Scientist: What surface of the target does this nanobody cover?

Colleague: Mostly one helical stretch, where hydrophobic and charged side chains sit side by side, along with parts of nearby loops. The target is a bacterial endonuclease/exonuclease/phosphatase domain-containing protein.

Scientist: Here are the sequences, each numbered sequentially, without an antibody numbering scheme.

Target: MKIASFNINGIKARTPALLEWLKEAKPDVALLQEIKSVDEAFPREIFEELGYNVETHGQKSFNGVAILSKYPLREIERGLPGDKSDEQARWIEATICLPHEIKICCLYLPNGNPLPGPKYDYKLEWMDRLYNRAKELISSEKPSLMAGDFNIIPQAEDAASPKTG

Starting nanobody: QVQLVESGGGSVQAGGSLRLSCAASGVTFDIILMGWFRQAPGKQREFVAAIFSLGGTKYYADSVKGRFTITRDNAKNTMYLQMDSLKPEDTAVYYCNARIQLSGGGARNYWGQGTQVTVSS

Predicted starting complex, target first:
Amino acid sequence: MKIASFNINGIKARTPALLEWLKEAKPDVALLQEIKSVDEAFPREIFEELGYNVETHGQKSFNGVAILSKYPLREIERGLPGDKSDEQARWIEATICLPHEIKICCLYLPNGNPLPGPKYDYKLEWMDRLYNRAKELISSEKPSLMAGDFNIIPQAEDAASPKTG
Amino acid sequence: QVQLVESGGGSVQAGGSLRLSCAASGVTFDIILMGWFRQAPGKQREFVAAIFSLGGTKYYADSVKGRFTITRDNAKNTMYLQMDSLKPEDTAVYYCNARIQLSGGGARNYWGQGTQVTVSS
């Protein structure tokens, strides 16, 4: 199973380049961060025509995550558990059942700037919840993979870091 | 009772190196994040570096990238800061910080007492 991860930095502007890459590399799963689109405006049909199932968790102008998968996606969860009031679109998880069961998590960790400040406090609380979710997934007997943007250093490129585990 | 104890501070000439250590004791639950902050006289405390327990992800302030390296020994609950190519601007009290889980499902920040680093030109 070939899994790729991208901080796309705006799906509207980057769709042509992403389509070209998907046609060439043909990953089984692509994890997107910073889609910067509400779910309803995500250009899902274009990717569905390439054979990808599309699940998104987006918001206007900022953030947003998506899973593109050639395998059916089930058990979609949007938002990192542990704070129902958190509306920032930074986490989506789904289960791929074929060819083997694996839980896929796509994340966009808050950058936390400036320090000190409320954005840093939010990053710390988000990291608390991420740690707890990771412990739950590790303690389960199901294979899982967690990938995405762990707050890339400024001017970092798209990351492709597939991991089975 | 959680305690964070820094060591390894001292005086060094510009261009030199120091290695700071922070040992955590009295820890009952998981340490989520460990890091370093510093404060120079008359300035606000500023972030230096941190290491997240999940995946060992490391964060650095722009002013120290490429010169400082944070590492952690989970077995000893000890964190290290290797400081290379030190500059007079790095002169400060360096504070260890750790975010540690509580029994009630939350987490709390803990601070060490600080260790002085002095870089002379």

What evidence do we have?

Colleague: All structures and effects on binding come from computer modelling, not measurement. Each candidate makes one change to the baseline, the best design so far, and is compared with it.

Scientist: What does I32→V do in the binder's CDR1?

Colleague: It is predicted to weaken binding greatly. I32 rests against the target's D128 and Y131, while the valine candidate has no reliable docked structure. Valine is one carbon shorter and may not reach the helix as well.

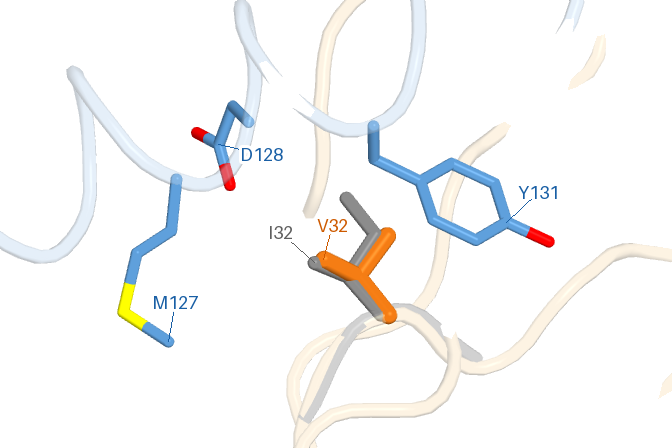
I32→V near target M127, D128 and Y131, with the old side chain gray, the new one orange and target residues blue. The close-ups each come from a single predicted structure, whose polar contacts are dashed; the text counts only contacts that most of the models share.

Scientist: And I32→L?

Colleague: That is also predicted to be very harmful, with no dependable binding arrangement. Leucine matches isoleucine in size but branches farther from the backbone. The fit against D128 and Y131 seems to need both isoleucine's length and its shape, so I32 stays.

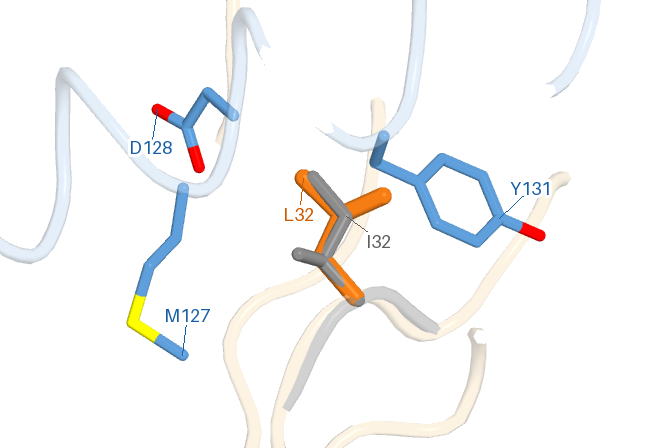
I32→L near target M127, D128 and Y131.

Scientist: In CDR2, what about F52→L?

Colleague: Predicted binding is much weaker. The binder's F52 lies against the target's M127 and L130, and the leucine version cannot be placed confidently. Leucine is still hydrophobic, but probably covers that patch less well than a broad ring.

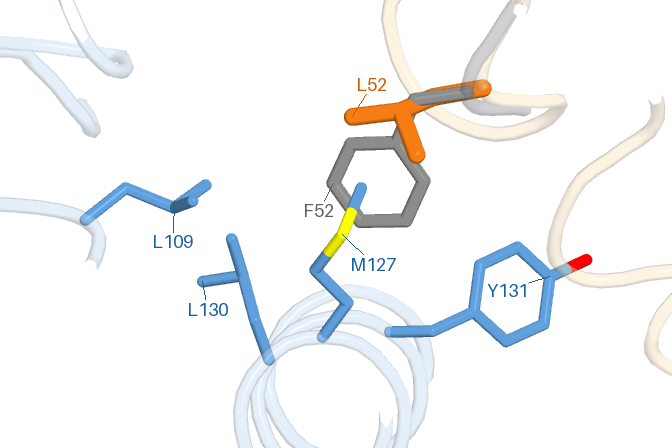
F52→L beside target M127, L130 and Y131.

Scientist: How does N109→D fare in CDR3?

Colleague: It is predicted to weaken binding sharply, leaving the complex unsettled. The binder's N109 only grazes the target's L124, so its contacts don't explain the loss. A new negative charge near a helix carrying E125 and D128 might be unwelcome, but that is a guess.

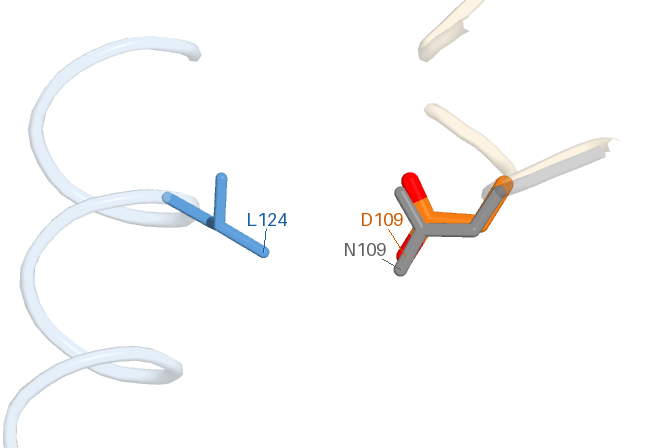
N109→D near target L124.

Scientist: What happens with S53→R in CDR2?

Colleague: The change is predicted to do considerable harm. S53 tucks against the target's Y131, whereas arginine yields no trustworthy structure of the complex. A long, charged side chain may not fit where serine does.

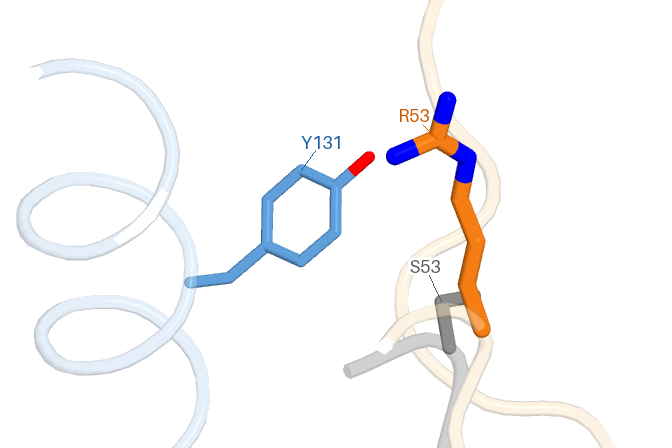
S53→R beside target Y131.

Scientist: And F52→A?

Colleague: A large loss of binding is predicted, again without a clear placement. Alanine removes the whole ring, presumably leaving a gap over the target's M127 and L130. The baseline is still the starting design.

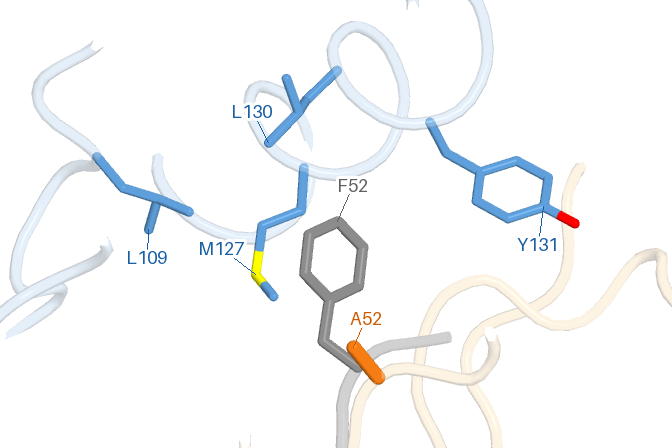
F52→A beside target M127, L130 and Y131.

Scientist: What about F52→Y?

Colleague: It is predicted to strengthen binding. Tyrosine keeps the ring's packing against M127 and L130 and adds a hydrogen bond to the backbone of M127. The extra hydroxyl likely provides a polar anchor without sacrificing hydrophobic contact. Y52 is carried into the new baseline.

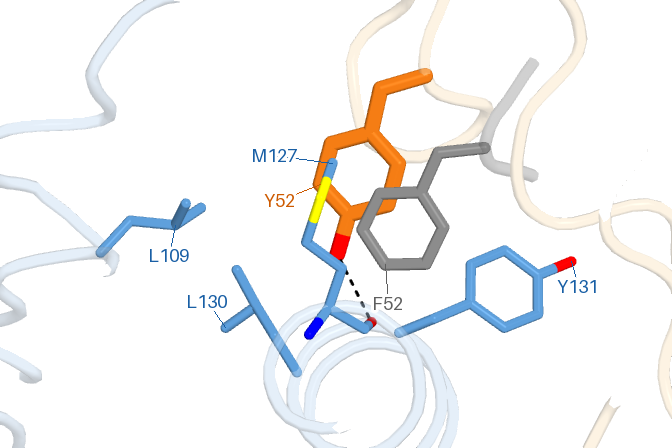
F52→Y beside target M127, L130 and Y131.

Scientist: On that baseline, what does D30→Q do in CDR1?

Colleague: It is predicted to be very harmful. D30 packs against the target's Y131, hydrogen bonds to it and forms a salt bridge with K135. With glutamine, no convincing complex emerges. It is longer and neutral, so it cannot keep the salt bridge and may also misalign the hydrogen bond.

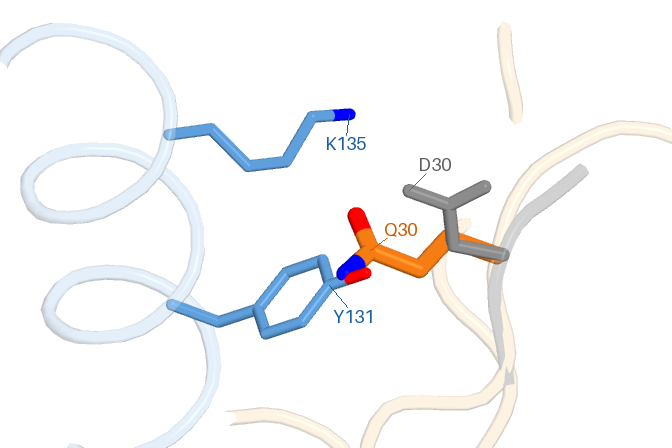
D30→Q near target Y131 and K135.

Scientist: And Y59→K in CDR2?

Colleague: Binding is predicted to weaken substantially. The binder's Y59, which starts out against the target's K123 and M127, meets a loop in this baseline. It hydrogen bonds to the backbone of F150 and N151 and packs against N151 and I152. The lysine candidate's position is uncertain, perhaps because a flexible, charged chain cannot replace a rigid ring and hydroxyl.

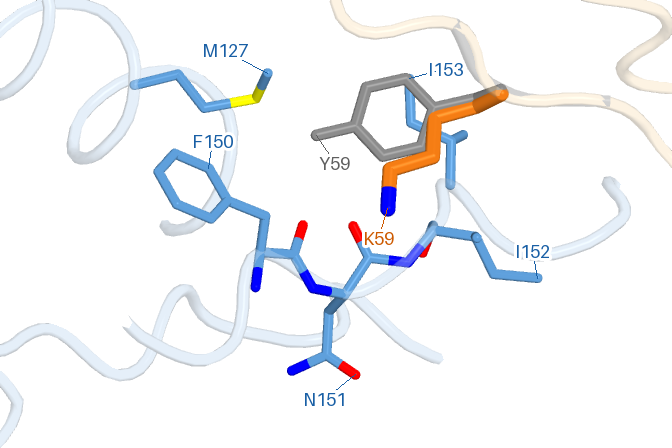
Y59→K near target F150, N151 and I152.

Scientist: What comes of Y52→T?

Colleague: Much weaker binding is predicted, and the docking is unreliable. Threonine has a hydroxyl too, but holds it close to its own backbone. It probably can neither reach the backbone of the target's M127 nor cover M127 and L130 as tyrosine does.

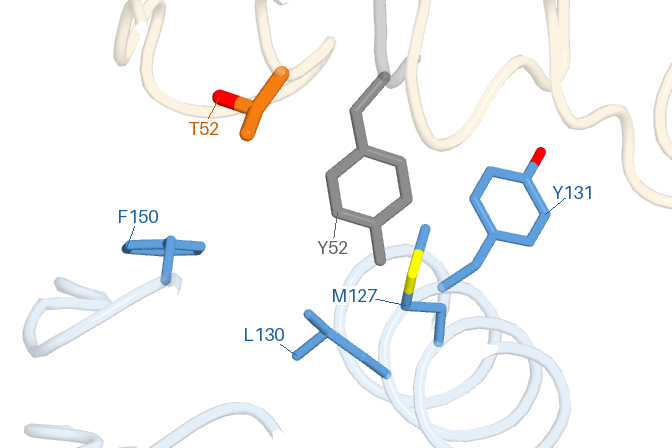
Y52→T near target M127, L130 and Y131.

Scientist: How about Y59→H?

Colleague: It is predicted to weaken binding, though less than lysine does. The binder shifts, and histidine retains contact with the target's I152 but loses both the packing on N151 and the backbone hydrogen bonds. A smaller ring seems to do only part of tyrosine's job, so Y59 stays.

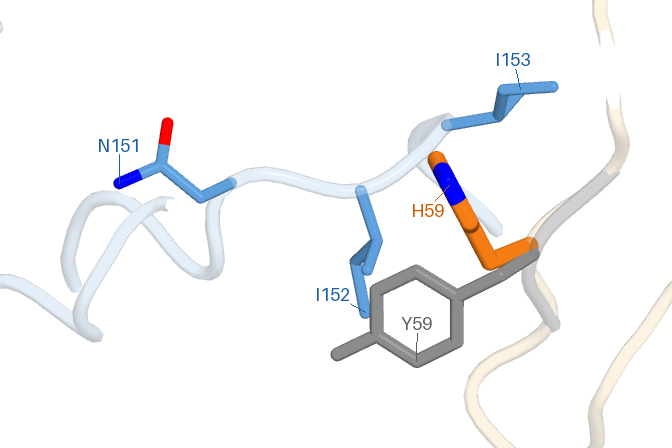
Y59→H near target N151, I152 and I153.

Scientist: And Y52→Q?

Colleague: That is predicted to be strongly harmful, with no well-defined complex. Glutamine can form hydrogen bonds but has no ring to lay against the target's M127 and L130. Alongside leucine, alanine and threonine, it suggests that this position needs an aromatic side chain.

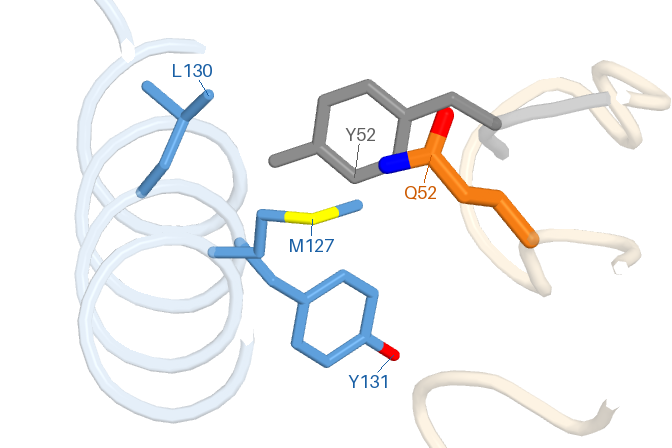
Y52→Q near target M127, L130 and Y131.

Scientist: In CDR3, what does R99→T do?

Colleague: It is predicted to weaken binding greatly. R99 lies along the target's L124 and D128 and forms a salt bridge with D128. With threonine, the binder docks differently and this residue touches M127 instead. Losing both reach and positive charge probably removes an anchor.

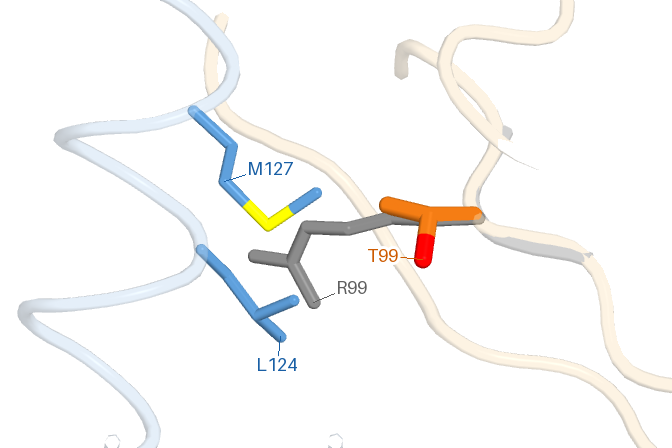
R99→T near target L124 and M127.

Scientist: What about R99→Y?

Colleague: The predicted harm is again large, this time without a credible docked structure. Tyrosine offers bulk but no charge to pair with the target's D128. Both replacements point to the value of that salt bridge, though arginine's shape may matter too.

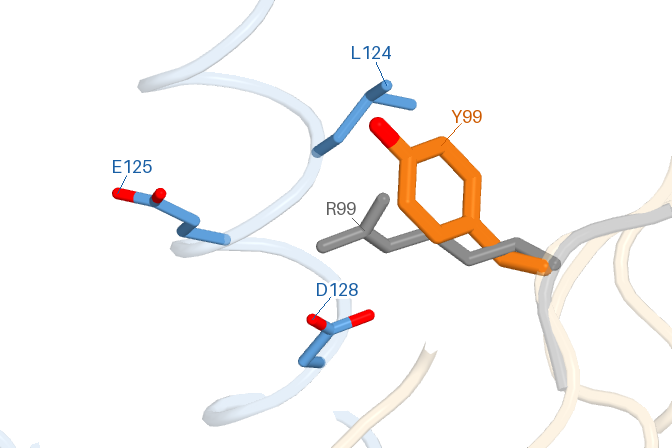
R99→Y near target L124, E125 and D128.

Scientist: What happens with T57→L in CDR2?

Colleague: It is predicted to be helpful. T57 has no consistent contact with the target, while leucine packs against F150 in a loop. The longer, nonpolar side chain appears to extend the interface onto that aromatic ring. L57 joins Y52 in the baseline.

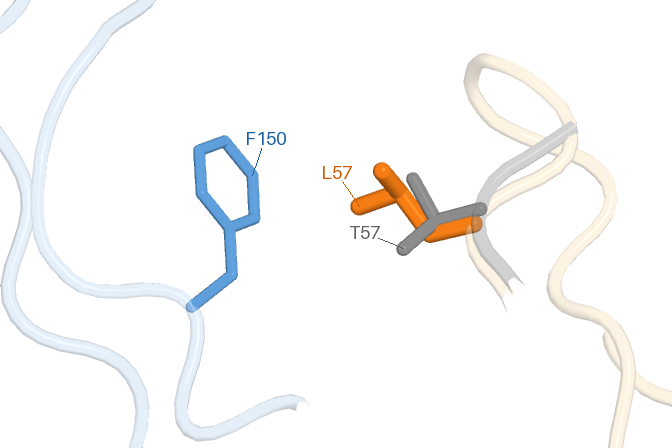
T57→L beside target F150.

Scientist: And L54→F, also in CDR2?

Colleague: Binding is predicted to weaken. L54 sits against the target's L130 and A134. Phenylalanine keeps A134 but trades L130 for M146, on a strand, and the binder shifts. Its Y52 gains packing on the target's Y131, while its Y59 loses contact with N151. The larger ring may nudge CDR2 out of its better fit, so L54 stays.

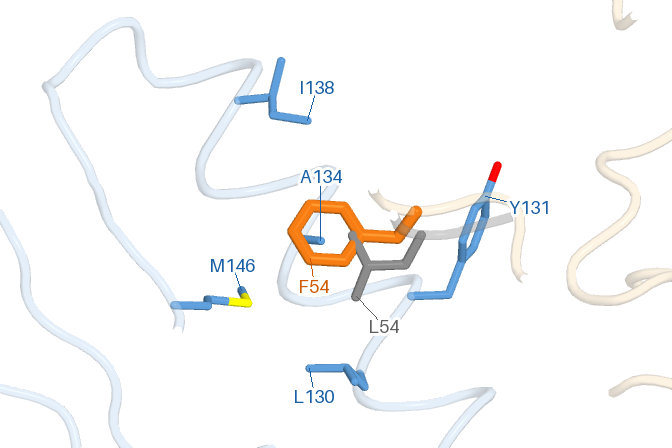
L54→F near target L130, A134 and M146.

Scientist: Which design comes out best overall?

Colleague: The one carrying F52→Y and T57→L. It is predicted to bind much more strongly than the start, although confidence in its interface is only moderate.

Final nanobody: QVQLVESGGGSVQAGGSLRLSCAASGVTFDIILMGWFRQAPGKQREFVAAIYSLGGLKYYADSVKGRFTITRDNAKNTMYLQMDSLKPEDTAVYYCNARIQLSGGGARNYWGQGTQVTVSS

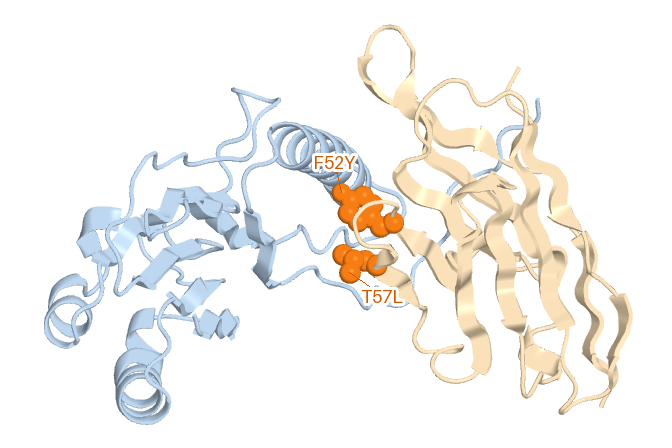
The whole final complex, with the target pale blue, the binder pale orange and the side chains changed by F52→Y and T57→L as orange spheres.

Scientist: So what does this target want from a binder?

Colleague: The predictions favor a close fit along the helix, with charge pairs on either side of the target's Y131. The binder's negative D30 meets K135, and its long, positive R99 meets D128. Against Y131 itself, they favor isoleucine at binder position 32 and a small residue at 53.

In CDR2, they favor tyrosine at 52, covering the target's M127 and L130 and, in the final model, hydrogen bonding to the backbone of M127 and Y131. Leucines suit 54 and 57, against L130 and A134 and against F150, respectively. Tyrosine suits 59, where it ends up packing on M127, N151 and I152. The binder's F47, K65 and Q101 also make contact, but no candidate tests them.

The predictions argue against losing either charge, replacing either tyrosine with a smaller or nonaromatic residue, adding bulk at 53 or 54, or putting aspartate at 109. Even valine or leucine in place of I32 is predicted to be costly.